Biochemist: The target is a plant kinesin light chain, possibly just one domain of it: MSKDPKDQSVLMLHLAVTLYHLRQDEEAEKLALEVVQVREESFGKKSLPVGEALDCLVSIQTRLEREDSGILANLKRILSIQEELGCRNEEILTTLKKLLFYVNKMGLKDEKPALQRRLHYLKTRLKQRIPV

The starting antibody Fv is: VH: QVQLQQSDAELVKPGASVKISCKASGYTSTNNDIHWAKQKPEQGLEWIGYIDLDDGDSKYNEKFKGKATLTADKSSSTAYMQLNSLTSEDSAVYFCKRFEDDHWGQGTTLTVSS VL: DIQMTQSPASLSVSVGETVTITCRASENIYNQVAWYQQKQGKSPQLLVYAARYLIDGVPSRFSGSGSGTQYSLKINSLQSEDFGSYYCQHEYRYPWTFGGGTRLEIK

Folding the sequences together gives this model.
């Protein structure tokens, strides 16, 4: 059996997702936090594996109703990773929508216009589907 | 198709007031913030503020508080900027724009002449 | 207020040259910067938002970059239609101040 932290983190994330679906959110959160840490150390803080783990963590923390500011910070990290690594527009759009939800919930009026502009142009690009 | 039509150029005397309009037409947007900017000849742009056409929420550059008053008429989709106590320093082209999708008005030239 | 220091103020260049315009923010603006082009007698037009995203229809010879307090607009292989004025504007915190502008002229 592999003792590689990278391989172990895959199994740990699957378990966190399973615990989340089983409504064992506190255990799921603990495990997702550990996955984020292991992947940060193994792949670097601005890596797709970290972004994937953070997305799982955000889903768990949203259902647990954790502090909005912490969830918002994690969403900003996910977006930064997606933009740096050139992720698909559909993935970026999903993250932007989550960001806008929390910005609205927290009353952060100064941050809202920039997100709405980004959402507008991204939606427009997806509708046009420019051929290559 | 979104368009922003601004009112015609104004020639006014010092001390007067003027009200510039910015009528939005076209599709409904999730963000209807109308931003205003001032541009003096051979100079750059200054941000004045914005007003939300839907609920009237506004913010001002502190430099323009007391000089400019932003209002909105939701039923006609029109934003207004009133400029008070005019001096020659207020002579400029004034632009409105819808922020979300960057549709600009054509500009309104204000000339304050003694 | 956040100040945007734009340079150069003017630039005289030939078609085909590469141009870089810079804006320095007085504090971190977290990539919340827009770049505008303004032709003489016209309204400004948005070229780049969020520091790096080109508006559809803007030629790929334009690119935006930067982070933190330092941001740039680059024009590769300048074309005759690119001459005019360019402005940065931050969108991080009100008031949304503009840079001083860059006038790009034919040499």

How does it sit?

Structural biologist: It lies against a largely helical, charged surface. VL Y49 packs on the target's R117, R118 and Y121, and VH F99 on P113 and R117. Salt bridges join VL E91 to R117, VL R52 to E83, VL D56 to R125 and VH D57 to K109. Numbering is sequential along each chain, and residues without VH or VL belong to the target. All these structures and binding changes are computed predictions, not observations.

Biochemist: VH N31 hydrogen-bonds to Q116, while VH D101 rests on H120 and makes a backbone hydrogen bond to Y121. How do VH N31D and D101L affect the favourability of binding?

Structural biologist: It is predicted to stay about the same, so we keep the starting design. The aspartate has no steady contact and the leucine only grazes H120 and Y121. The old contacts seem dispensable, though new ones elsewhere may compensate.

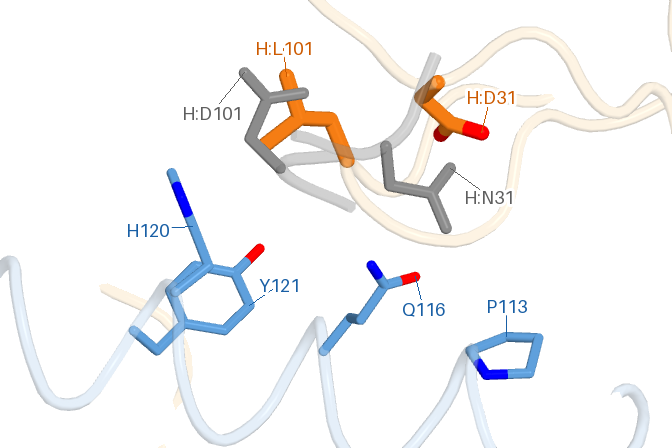
VH N31D and D101L near the target's Q116, H120 and Y121, with old side chains gray, new ones orange and target residues blue. Throughout, dashed lines are the polar contacts of just the one model drawn; the text goes by what most predictions agree on, which may be fewer bonds.

Biochemist: VL R93 just brushes D110. Suppose I claim VL R93K makes a better binder. Do you agree?

Structural biologist: No, predicted binding is about equal, and the starting design stays. The lysine finds no steady partner, so one marginal positive charge seems to replace another.

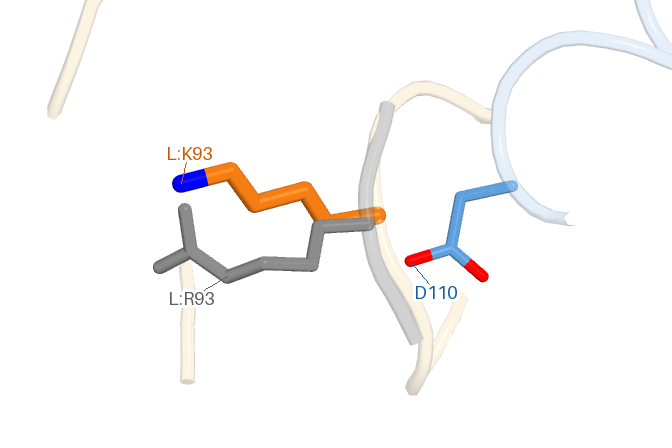
VL R93K beside the target's D110.

Biochemist: VL Y92 also skims D110. Where does a variant with VL Y92D and R93F stand?

Structural biologist: Behind the starting design in predicted binding, with no reliable pose to inspect. Adding a negative charge and removing a positive one near acidic D110 could be unfavourable.

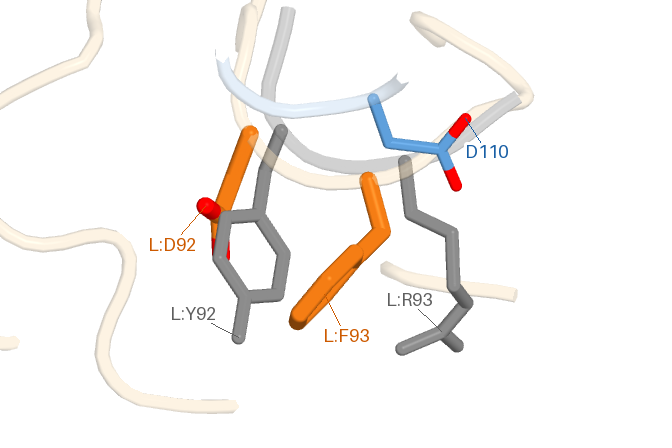
VL Y92D and R93F with the target's D110.

Biochemist: VL Y49 lies against R117, R118 and Y121. How does VL Y49F, combined with R93K at the edge of D110, stack up?

Structural biologist: It is predicted to come out ahead, and becomes the best design so far. The phenylalanine keeps all three contacts, the lysine packs on E111, and VL Y30 reaches K76 and R118. Since the lysine alone changed little, I suspect the ring does better without its hydroxyl, although the mutations may cooperate.

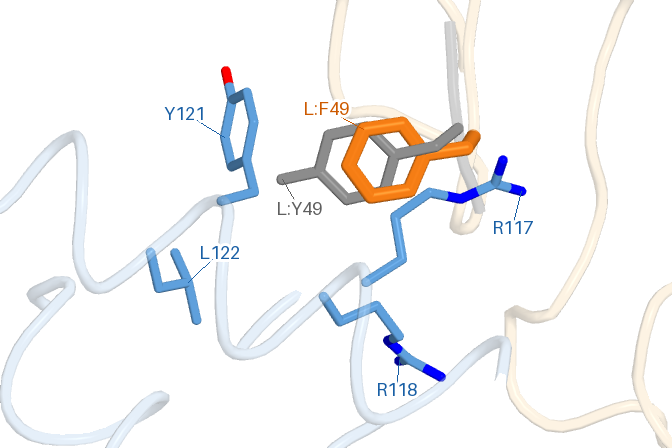
VL Y49F among the target's R117, R118, Y121 and L122.

Biochemist: In that design VL N31 hydrogen-bonds to E83, and VL Q32 to R118. What do VL N31L and Q32Y do to binding?

Structural biologist: Predicted favourability drops sharply, and no dependable pose emerges. Larger, greasier side chains may crowd this polar spot, but I can't separate their effects.

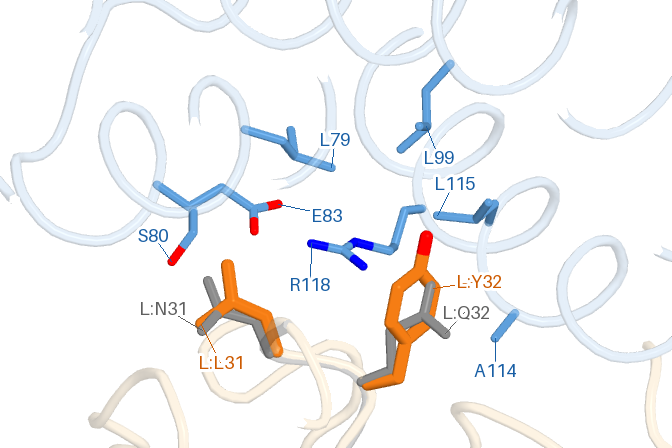
VL N31L and Q32Y, laid onto the earlier design's pose, near the target's S80, E83, L115 and R118.

Biochemist: VL R52 now packs on E83. Would you agree that VL R52N binds better?

Structural biologist: I disagree; it is predicted to bind far worse, and its placement is uncertain. A short, neutral asparagine probably cannot replace a long positive side chain beside E83 and E84.

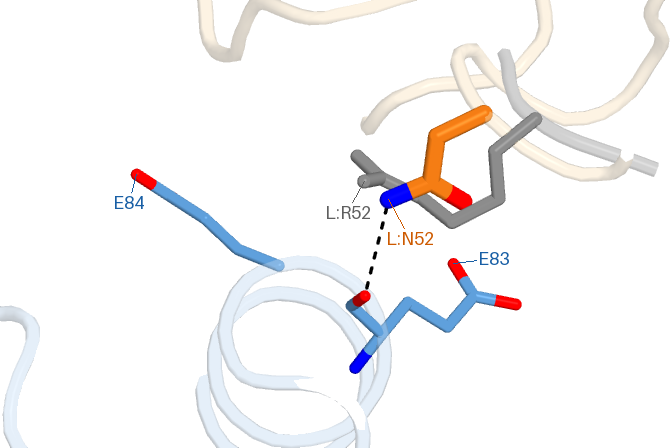
VL R52N with the target's E83 and E84.

Biochemist: Back to VL N31 and its hydrogen bond to E83. Where does VL N31A stand against the best design so far?

Structural biologist: Ahead, by prediction, so we carry it forward. The alanine hardly meets E83 or R118, while VL Y94 gains a backbone hydrogen bond to D110. A small residue may let the loops settle, which would also fit the poor result with leucine.

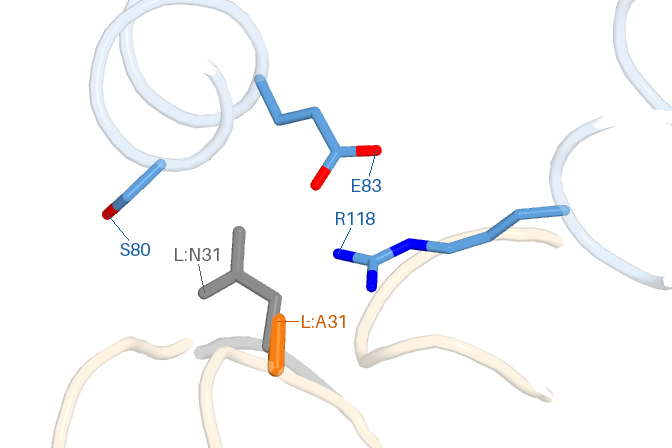
VL N31A near the target's S80, E83 and R118.

Biochemist: Here VL Y92 hydrogen-bonds to K76 and packs on E111, while VL K93 grazes D110 and E111. How do VL Y92R and K93H compare?

Structural biologist: They fall far behind in modelled binding, and the pose shifts. Both new residues make only glancing contact, and VL Y30 leaves K76. Arginine might suit the nearby acids, but it seems a poor substitute for a tyrosine spanning K76 and E111.

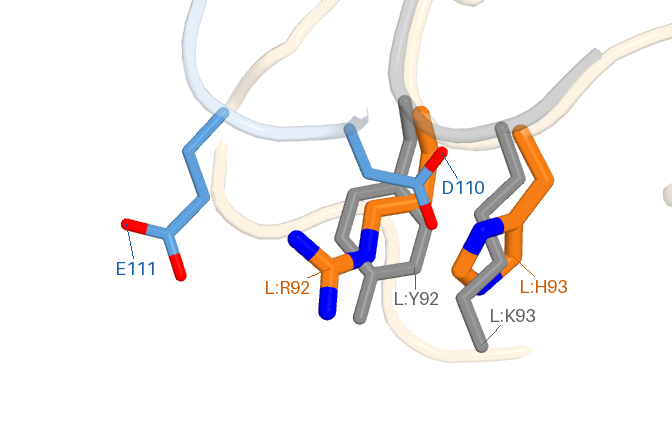
VL Y92R and K93H near the target's D110 and E111, with the old binder laid onto the new pose.

Biochemist: VH F99 packs on P113 and R117, with a backbone hydrogen bond to the latter. How does VH F99W affect binding?

Structural biologist: It becomes much less favourable in the prediction. Tryptophan keeps those contacts and adds A114, but the salt bridge from VL E91 to R117 disappears, along with some VL packing on L115 and R118. The larger ring apparently disturbs its neighbours.

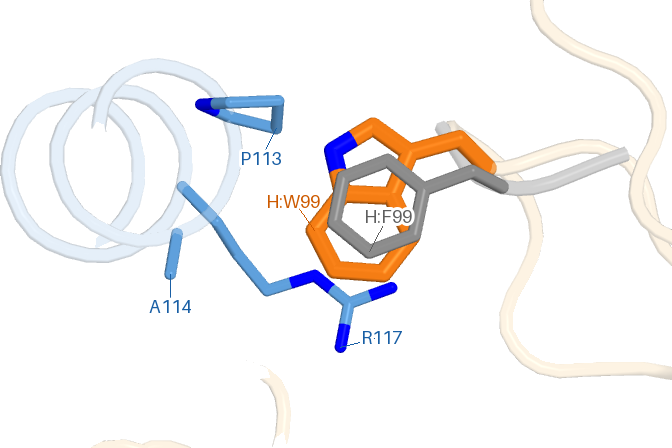
VH F99W against the target's P113, A114 and R117.

Biochemist: VL Y94 holds D110 through packing and its backbone, and VL W96 skims D110 and P113. Say I claim VL Y94K with W96F binds better.

Structural biologist: The prediction disagrees: it binds far worse. Lysine keeps both D110 contacts, phenylalanine only brushes D110, and VL Y53 loses its packing on R118. These modest changes don't explain so large a drop.

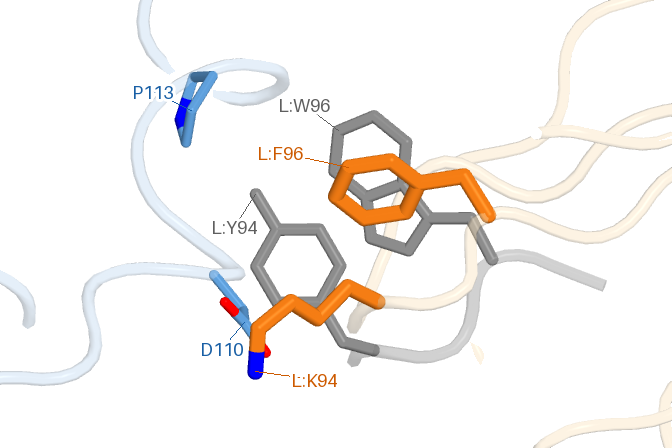
VL Y94K and W96F near the target's D110 and P113.

Biochemist: And where do VL K93F and Y94H leave us, replacing the lysine that grazes D110 and E111 and the tyrosine on D110?

Structural biologist: Far behind the best design so far in predicted binding, without a trustworthy pose. Both variants with VL F93 fare poorly, hinting that this acidic edge disfavours it, but each carries a second mutation.

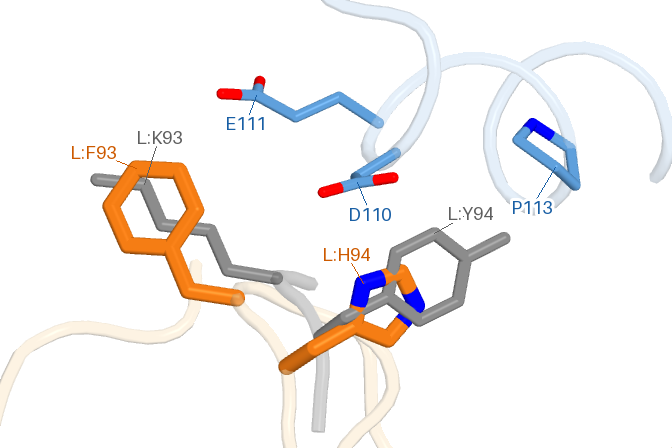
VL K93F and Y94H with the target's D110, E111 and P113.

Biochemist: VL Y92 spans K76 and E111, and VL Y94 sits on D110. How does VL Y92N with Y94R stack up?

Structural biologist: It is computed to be far behind. Arginine forms a salt bridge with D110, but asparagine loses the K76 bond and scarcely reaches E111. The new charge pair seems not to make up for losing two tyrosines.

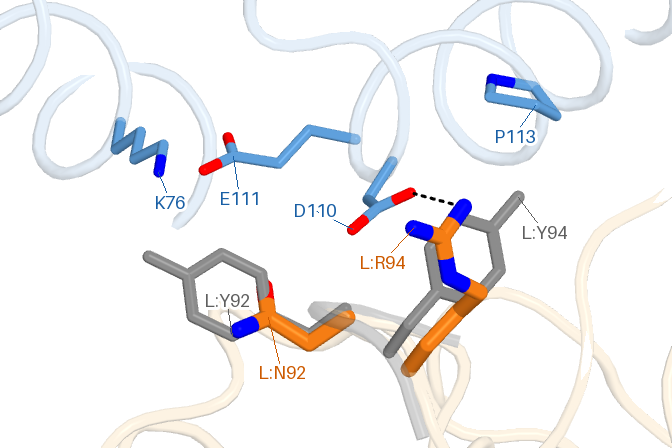
VL Y92N and Y94R near the target's K76, D110, E111 and P113.

Biochemist: VL E91 makes the salt bridge to R117. What happens to binding with VL E91P?

Structural biologist: Its predicted favourability falls steeply. Proline packs on A114, but the bridge is gone and VL F49 no longer packs on R117. That arginine probably needs its counter-charge, and proline may also distort the loop.

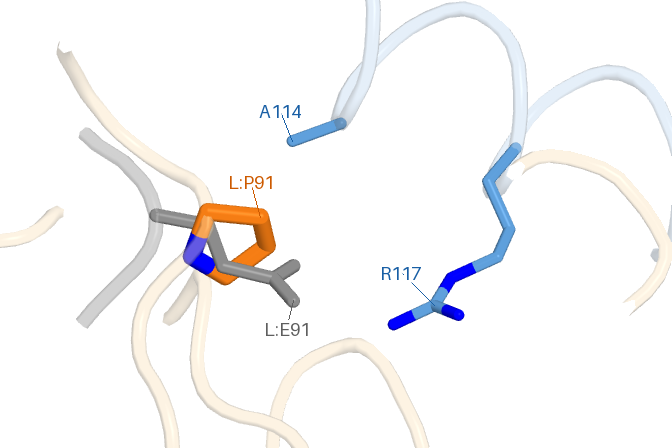
VL E91P beside the target's A114 and R117.

Biochemist: VL Y30 packs on K76 and bonds through its backbone to R118, while VL W96 lightly touches D110 and P113. Would you agree that VL Y30W with W96Y binds better?

Structural biologist: Yes, it is predicted to bind better, and both mutations stay. The tryptophan spreads across K76, R77 and S80, and the tyrosine hydrogen-bonds to the backbone of D110. A broad ring suits long lysine and arginine side chains, and tyrosine offers a hydroxyl that phenylalanine lacked. Either mutation could account for the gain.

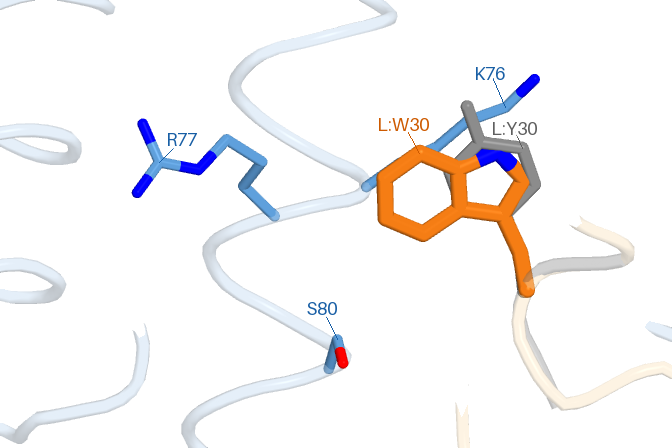
VL Y30W against the target's K76, R77 and S80.

Biochemist: Which design is best overall?

Structural biologist: That one, carrying VL Y30W, N31A, Y49F, R93K and W96Y. It is predicted to bind far better than the start, with a confidently modelled interface. Its sequence is: VH: QVQLQQSDAELVKPGASVKISCKASGYTSTNNDIHWAKQKPEQGLEWIGYIDLDDGDSKYNEKFKGKATLTADKSSSTAYMQLNSLTSEDSAVYFCKRFEDDHWGQGTTLTVSS VL: DIQMTQSPASLSVSVGETVTITCRASENIWAQVAWYQQKQGKSPQLLVFAARYLIDGVPSRFSGSGSGTQYSLKINSLQSEDFGSYYCQHEYKYPYTFGGGTRLEIK

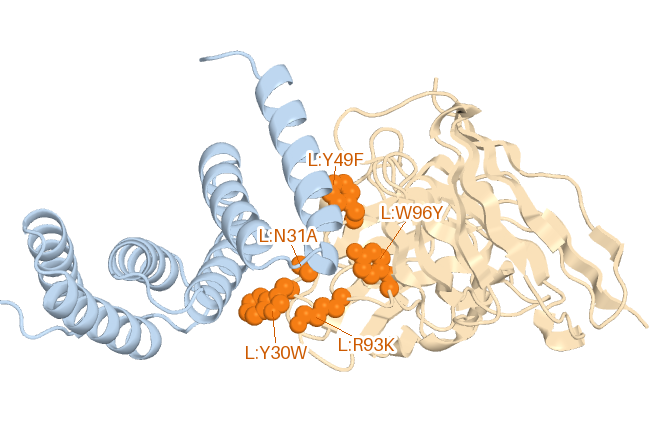
The whole final complex, with the target pale blue, the binder pale orange and side chains that differ from the start as orange spheres.

Biochemist: So what does this target want from a binder?

Structural biologist: The predictions favour phenylalanines at VL 49 and VH 99 around R117, with VL E91 supplying its counter-charge. Near E83 they favour a long positive residue at VL 52 and a small one at VL 31. With less certainty, since these mutations came in pairs, they favour tryptophan at VL 30 over K76 and R77, and tyrosines at VL 92, 94 and 96 with lysine at VL 93 along D110 and E111.

They argue against enlarging VH F99, adding bulk at VL 31 and 32 together, removing the charge at VL 52 or 91, or trading the tyrosines at VL 92 and 94 for charged residues simply because the target is charged.